# Tuning a nanobody against a DUF4258 protein

A binder at this site has to satisfy several kinds of chemistry at once. A loop crowded with charges leads into a strand bearing leucine and tryptophan, and the neighboring helices mix greasy side chains with polar ones. Covering the nonpolar surface must not leave nearby charges and backbone groups without partners.

The target is a DUF4258 domain-containing protein from Brevundimonas sp., and the binder is a nanobody. All structures and outcomes here come from a prediction model, so real binding may differ.

Target sequence: MARGQGPWTPAQATQHINSCAKRDDLQLSWTHHATERMRERGLVMSDLLYLLKTGFVHDEAEASTREGFFKYRVEGTTPNSNRRAVRVVVIPDPKSSGMKLVTIMWRDER

Starting nanobody: QVQLQESGGGLVQAGGSLRLSCAASGSIKGIKYMGWYRQAPGKQREFVAISLIISDNYAGSVKGRFTISRDNAKNTVYLQMNSLEPEDTAVYYCNVGPRDGDYWGQGTQVTVSA

In silico complex, binder last:
């Protein structure tokens, strides 16, 4: 699945994240910040799961505060986004199906 | 198609407990998540808890007080709500997802009096 600890190219990150999101053993964690951002935008769990399964990483990885872990921006539209593109920032675990949601936003917001 | 039947709401005094149930029926093959949202009057609907196949997640405001569980044989999700506070007053909605979209219950009223 993943080719190592990272940082991954956008294509490698897309493949890893999409594959993990489809698994029955998917483990998600998220911050209170992330849940507030979803509520403010009218987005629900199905939007998040859809985005992780079908979205794309276009940008280079960003370092996280934890060595060996990287942030990736996954982007796409979702069932409740009214055709507006959504961006989620995630930190995947390269050795499992686990992912931590850092935040979520509209792609076109600052 | 998925049909959802919620139950277990009602009026309770602060500090009390309630247990919500939501039974799913119909085309339920491959349900990946079952969970709960709530909406108080004049507020946006907010996340409460969700059960994925092997993990559970909670909103910060209910963590430690609410417990989600599933009975996969009955395709039923439960929300045990302890130490209820007036701020928990809301209509609680069951939310269930197979892969393609949202299925929502009609809602059950929970009212917590001081």
């Amino acid at each position: 699945m993943a080719r190592g600890q990272g940082p991954w190219t956008p294509a490698q990150a897309t493949q890893h994240i999409n594959s993990c999101a489809k698994r029955d053993d998917l483990q998600l964690s998220w911050t209170h910040h992330a849940t507030e951002r979803m509520r403010e935008r009218g987005l629900v769990m199905s939007d998040l799961l859809y985005l992780l399964k079908t979205g794309f990483v276009h940008d280079e990885a960003e370092a996280s505060t934890r060595e060996g872990f990287f942030k990736y921006r996954v982007e796409g539209t979702t069932p409740n986004s009214n055709r507006r593109a959504v961006r989620v920032v995630v930190i995947p675990d390269p050795k499992s199906s686990g992912m931590k949601l850092v935040t979520i936003m509209w792609r076109d917001e600052r | 198609q998925v049909q959802l039947q919620e139950s277990g709401g009602g009026l309770v005094q602060a500090g009390g407990s309630l247990r919500l149930s939501c039974a799913a029926s119909g085309s339920i093959k491959g349900i990946k998540y079952m969970g709960w949202y709530r909406q108080a009057p004049g507020k946006q609907r907010e996340f409460v808890a969700i059960s994925l196949i092997i993990s559970d997640n909670y909103a910060g405001s209910v963590k430690g007080r609410f417990t989600i569980s599933r009975d996969n044989a009955k395709n039923t999700v439960y929300l045990q709500m302890n130490s209820l506070e007036p701020e928990d007053t809301a209509v609680y909605y069951c939310n269930v997802g197979p892969r393609d979209g949202d299925y929502w219950g009609q809602g059950t009223q929970v009212t917590v009096s001081a």

Residues are numbered sequentially along each chain, with no antibody numbering scheme. Every mutation is in the nanobody, and each variant is built on and compared with the incumbent, the leading design at that point.

## CDR2 and the CDR3 aspartate

Ile54Ala leaves predicted affinity essentially unchanged. In CDR2, isoleucine lies against the target's Asp25 and Gln27, while alanine reaches only Asp25. The extra hydrocarbon apparently earns little on this polar surface. The starting design remains the incumbent.

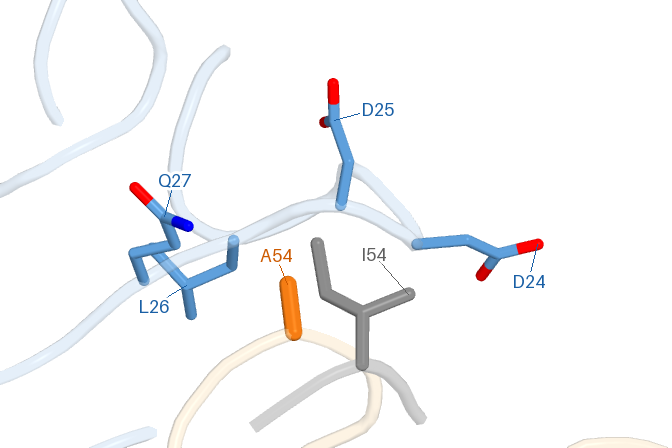
Ile54Ala beside target residues Asp24 to Gln27, with the old side chain gray, the new one orange and the target blue. Dashes in these pictures mark polar contacts in a single prediction; the description keeps to bonds found in a majority of the models.

Asp102Phe is predicted to bind far more weakly. The CDR3 aspartate hydrogen bonds to the target's Ser46 and Asn80, and with phenylalanine the model cannot place the nanobody reliably. A bulky ring unable to make those bonds is probably a poor substitute, and it is dropped.

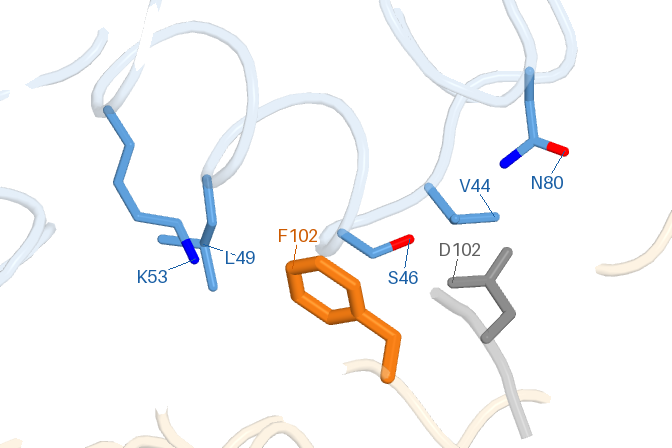
Asp102Phe near target Val44, Ser46 and Asn80.

Ile53Val + Ser55Lys + Asp102Val also ranks much lower and is discarded. In the incumbent, Ile53 rests on the target's Asp24, Ser55 skims Leu26 and Gln27, and Asp102 supplies its hydrogen bonds. The variant has no dependable binding geometry. Losing the aspartate again is a plausible cause, but either CDR2 mutation could contribute.

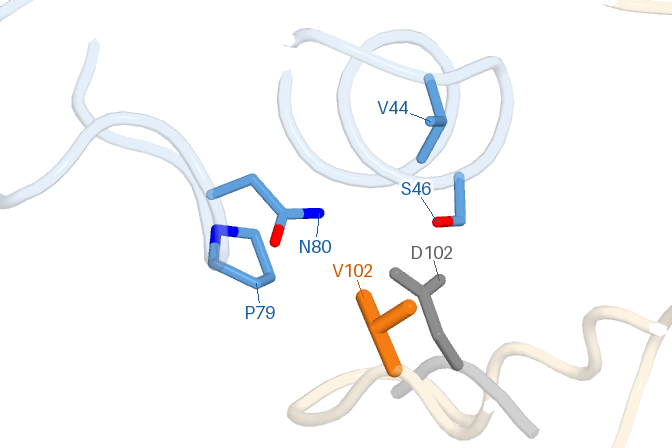
Asp102Val near target Val44, Ser46, Pro79 and Asn80.

## The helical face and the adjoining strand

With Tyr33Phe + Asn57Met + Arg99Trp, computed binding goes up. In CDR1, Phe33 keeps tyrosine's contacts with the target's Ser46 and Leu49 and adds Met45. In CDR2, Met57 gives up asparagine's hydrogen bond to the backbone of target Leu28 and lies along Ser29 and Trp30. In CDR3, Trp99 leans on the target's Lys53, which arginine only grazed. Better nonpolar coverage may explain the gain, though no single mutation can be credited. All three pass into the new incumbent.

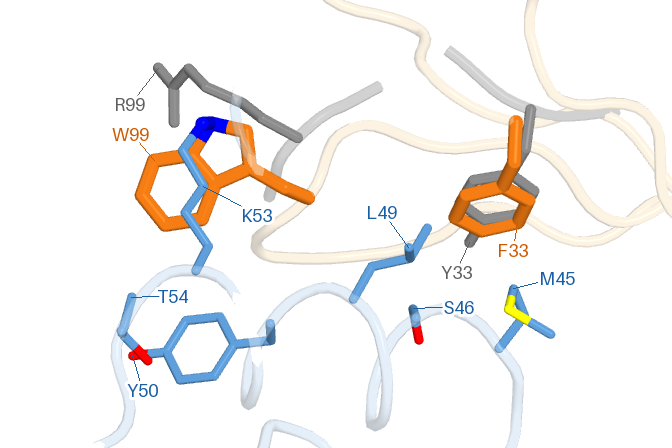
Arg99Trp and Tyr33Phe with target Met45, Ser46, Leu49 and Lys53.

Ile54Ala, tried on this new background, again makes no appreciable difference to the ranking. As before, the contact with target Gln27 disappears and the one with Asp25 survives, reinforcing the impression that bulk matters little here. Isoleucine stays.

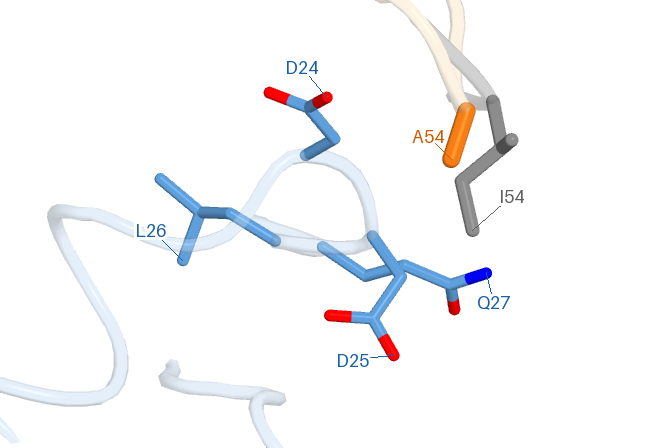
Ile54Ala alongside target Asp24, Asp25, Leu26 and Gln27.

Phe33Val is predicted to weaken binding sharply. The ring spans the target's Met45, Ser46 and Leu49, whereas the valine variant yields no trustworthy complex. Being hydrophobic is apparently not enough, since a short, branched side chain probably cannot cover this patch. Phe33 is retained.

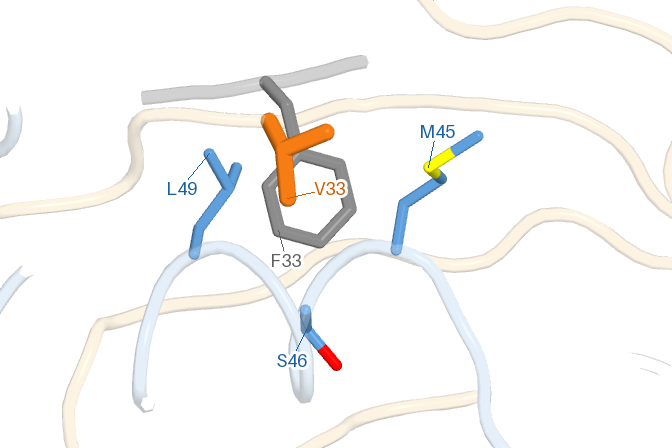
Phe33Val facing target Met45, Ser46 and Leu49.

For Lys32Asp + Ile50Phe + Asp100Leu, predicted affinity decreases steeply. The incumbent's Lys32 hydrogen bonds to the backbone of target Ala21 and Arg23, Ile50 sits against Trp30 and Met45, and Asp100 brushes Tyr50. The variant's placement is too uncertain to interpret. Aspartate cannot donate hydrogen bonds to backbone carbonyls as lysine can, and phenylalanine might crowd position 50, but these possibilities cannot be separated. None of the three is kept.

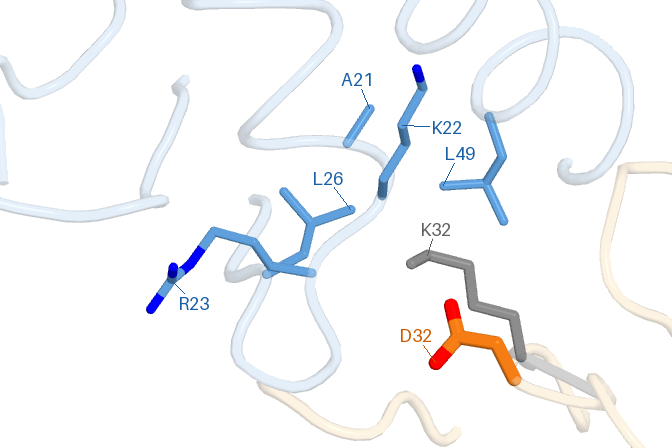
Lys32Asp near target Ala21, Lys22 and Arg23, with the variant superimposed on the earlier design's pose.

Ile53Tyr + Met57Val + Asp102His ranks far lower too, and is set aside. It disturbs Ile53 at the target's Asp24, Met57 along Ser29 and Trp30, and the hydrogen bond from Asp102 to Ser46, and the model settles on no convincing arrangement. Every replacement of Asp102 so far accompanies a large loss, although only phenylalanine is tested alone.

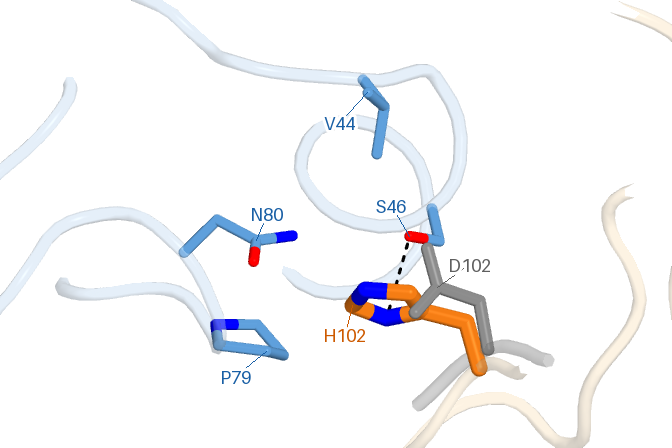
Asp102His with target Val44, Ser46, Pro79 and Asn80.

## Around the acidic loop

Ile53Lys is predicted to bind more tightly. Isoleucine offers the target's Asp24 only hydrocarbon, while lysine preserves that contact and adds a salt bridge. Nearby, the nanobody's Leu52 reaches target Leu49, Ser55 hydrogen bonds to the Leu26 backbone, and Met57 meets Met45. Pairing the charge probably helps both directly and by settling CDR2 against the target. This variant becomes the incumbent.

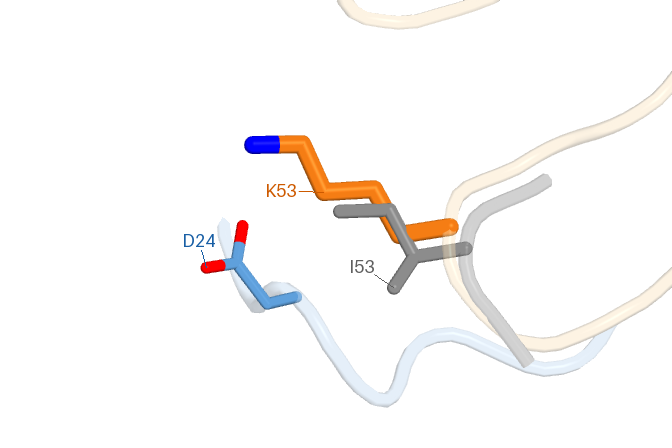
Ile53Lys next to target Asp24.

Lys32Arg holds computed binding about level. In this incumbent, lysine only grazes the target's Lys22, whereas arginine hydrogen bonds to the backbone of Ala21 and Arg23. Meanwhile, the nanobody's Met57 loses touch with target Met45. New hydrogen bonds need not bring a net gain, and the mutation is not adopted here.

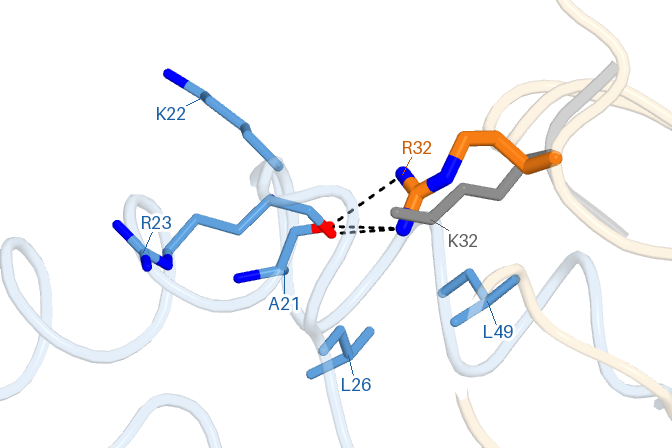
Lys32Arg by target Ala21, Lys22 and Arg23.

With Leu52Gln, computed binding goes down a long way. Leucine nestles among the target's Leu26, Leu28 and Leu49. Glutamine instead lies against Gln27 and Leu28 and hydrogen bonds to the Leu28 backbone. Some contacts appear elsewhere, but the nanobody's Lys53, Ile54 and Ser55 lose contacts with target Asp24, Asp25 and Leu26, respectively. A polar amide seems ill suited to this leucine cluster and may unseat its CDR2 neighbors, so Leu52 stays.

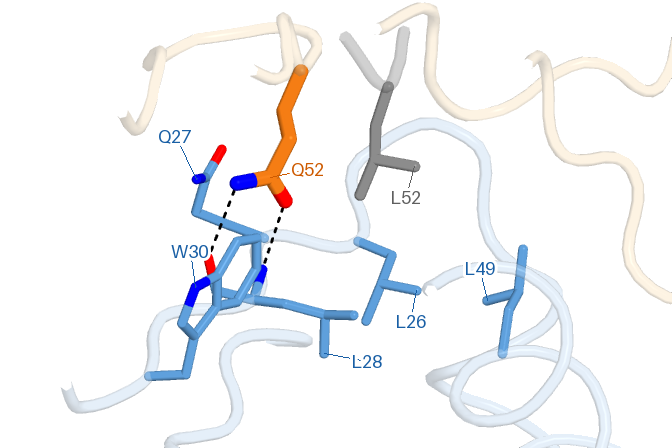
Leu52Gln among target Leu26, Gln27, Leu28, Trp30 and Leu49.

Ser55Asp is predicted to weaken binding greatly. Serine hydrogen bonds to the backbone of target Leu26 and touches Gln27, but aspartate finds no lasting partner. The nanobody's Leu52 also parts from target Leu28 and Leu49, and Met57 from Met45. A carboxylate probably sits badly against backbone carbonyls and close to an acidic loop. Serine is kept.

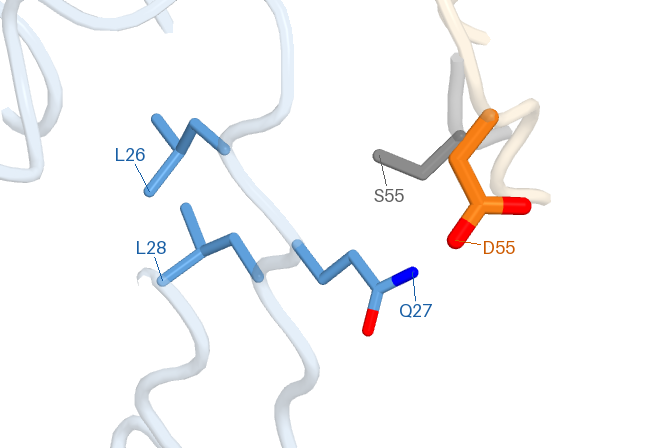
Ser55Asp beside target Leu26, Gln27 and Leu28.

Gly101Leu ranks roughly even with the incumbent and is not taken forward. Either residue at this CDR3 position makes only glancing contact with the target's Ser46, so the added side chain seems to have nothing to cover. The adjacent Asp102 gains a hydrogen bond to target Asn80 while fitting less closely against Ser46.

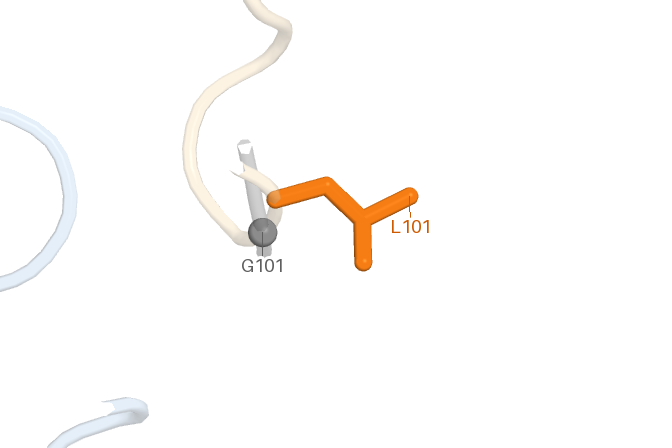
Ile-free view of Gly101Leu, with no target residue near enough to be drawn.

With Ile54Asn, predicted affinity increases. Where isoleucine lies against the target's Asp25 and Gln27, asparagine contacts Asp24 and Asp25, and its backbone hydrogen bonds to that of Asp24. The nanobody's Ser55 and Asp56 gain hydrogen bonds to target Gln27, although Phe33, Phe47 and Leu52 each give up some packing. Since alanine changes little, merely removing bulk is an unlikely explanation. Asparagine may suit the polar surroundings and permit a better backbone fit. It joins the incumbent.

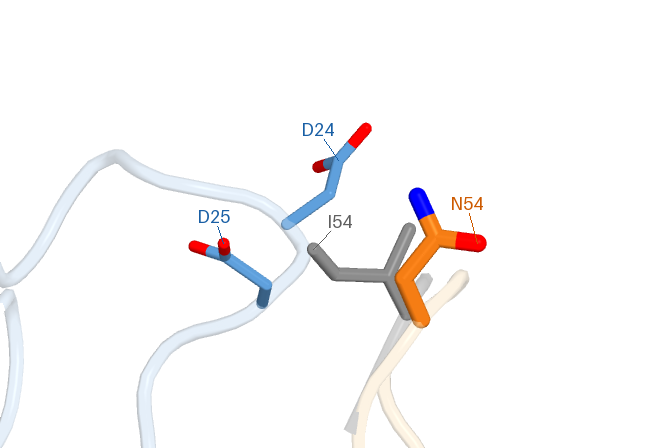
Ile54Asn at target Asp24 and Asp25, with the old nanobody superimposed on the new pose.

## CDR1 and the target's exposed backbone

Lys32Arg + Asp56Thr + Trp99Arg is predicted to strengthen binding, and the nanobody shifts on the target. Lys32 has no persistent partner in the incumbent, whereas Arg32 hydrogen bonds to the backbone of target Ala21 and Arg23, despite coming near the like charge of target Lys53. Thr56 loses aspartate's backbone hydrogen bond to Gln27. Tryptophan at 99 simply rests on target Lys53, but the restored arginine forms a salt bridge with Asp24, a hydrogen bond to the Lys22 backbone, and another from its own backbone to Lys53. The nanobody's Phe33 also regains target Met45 and Leu49, while a few other nonpolar contacts lapse.

Arg99 does much more here than in the starting design, which shows how a residue's role depends on the pose. The richer polar network may explain the gain, but the mutations are not separated in this background. All three carry forward.

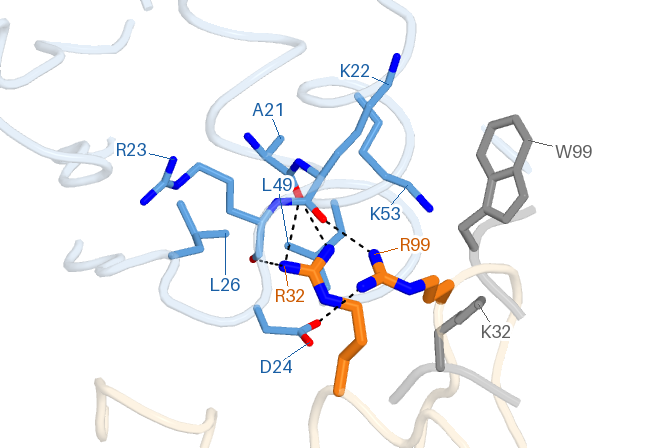
Trp99Arg and Lys32Arg with target Ala21, Lys22, Arg23, Asp24 and Lys53.

Arg32Tyr + Phe33Leu + Ser55Thr ranks far lower and is abandoned. Tyrosine forfeits arginine's hydrogen bonds to the target backbone and merely skims Leu49 and Lys53. Leu33 still touches target Met45, Ser46 and Leu49, while Thr55 hydrogen bonds to the backbone of Leu26 instead of Leu28. The nanobody's Asn54 also loses its bond to the Asp25 backbone, and Asp102 comes near the like-charged target Asp47. The loss of Arg32 is a reasonable suspect, but it is not isolated.

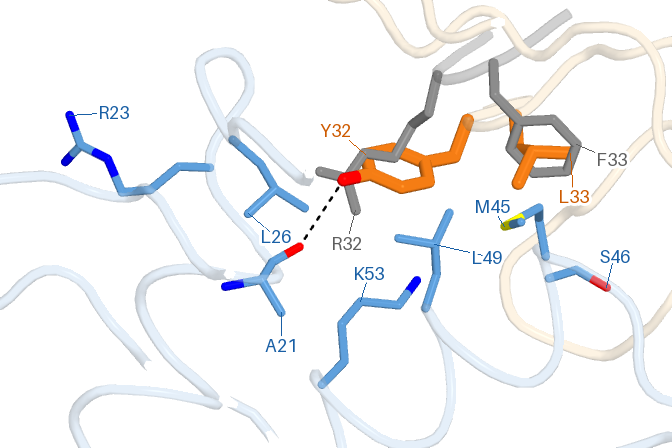
Arg32Tyr and Phe33Leu near target Ala21, Arg23, Met45, Leu49 and Lys53.

Ser55Leu is predicted to bind much more weakly. Leucine still touches the target's Leu28 but lacks serine's hydrogen bond to its backbone. Bonds from the nanobody's Arg32 to the Arg23 backbone and from Asn54 to the Asp25 backbone vanish too. Taken with the aspartate result, this suggests that the position needs a small, neutral hydrogen bond donor. Serine remains.

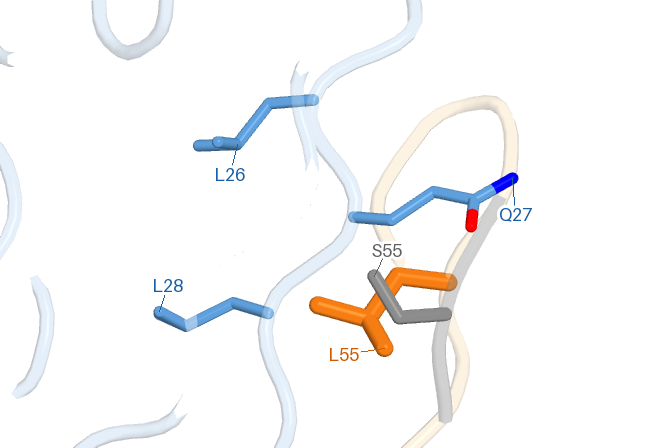
Ser55Leu against target Leu26, Gln27 and Leu28.

Ile28Val leaves computed binding practically where it is. Neither side chain at this CDR1 position engages the target consistently, and a new contact between the nanobody's Ser55 and target Gln27 brings no evident benefit. The incumbent stands.

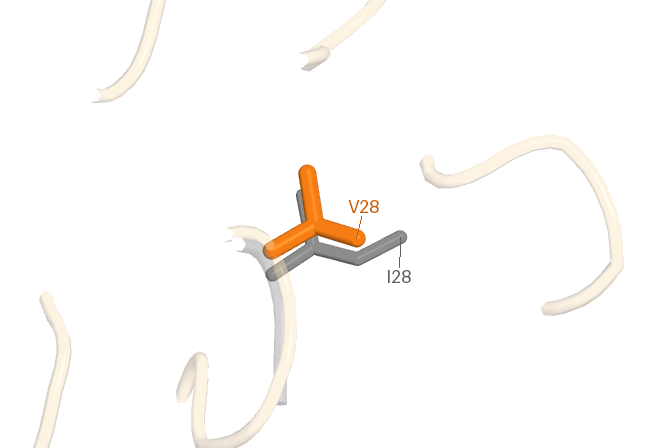
Ile28Val, which has no target residue close enough to show.

## What this target asks of a binder

The best design carries Lys32Arg + Tyr33Phe + Ile53Lys + Ile54Asn + Asp56Thr + Asn57Met. It ranks far higher than the starting nanobody, and the model is confident about its interface.

Final nanobody: QVQLQESGGGLVQAGGSLRLSCAASGSIKGIRFMGWYRQAPGKQREFVAISLKNSTMYAGSVKGRFTISRDNAKNTVYLQMNSLEPEDTAVYYCNVGPRDGDYWGQGTQVTVSA

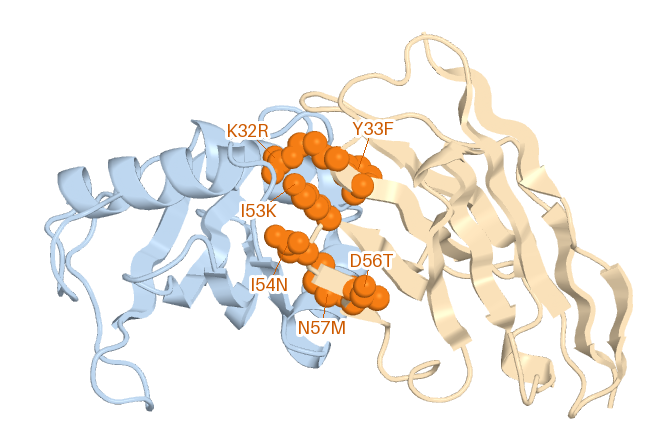
The final complex, with the target pale blue, the nanobody pale orange and the side chains that differ from the start as orange spheres.

The predictions favor a nonpolar center. The nanobody's Phe33 covers the target's Met45, Ser46 and Leu49, Ile50 meets Met45, and Met57 follows Leu28 to Trp30. The framework contributes as well, though it is never varied: Tyr37 and Trp104 flank target Val44, Phe47 lies on Trp30 and Thr35, and Gln44 and Glu46 engage Arg39.

Along the charged loop and strand, they favor positive charge and hydrogen bond donors. The nanobody's Arg32 and Arg99 reach the backbone of target Ala21 to Arg23, Asn54 that of Asp25, and a small serine at 55 that of Leu28. Target Asp24 appears to reward a cationic partner, supplied first by the nanobody's Lys53 and in the final pose by Arg99. On the helical side, acidic residues fit, with Asp102 bonding to target Ser46 and Asp100 pairing with target Lys53.

The predictions argue against shrinking position 33 to valine, putting charge or bulk at 55, or replacing Asp102 with a hydrophobic group. They also favor leucine over a polar amide at 52, although Leu52 is not among the main contacts of the final pose. The hydrophobic substitutions at 28 and 101, which make little or no contact with the target, offer no predicted gain.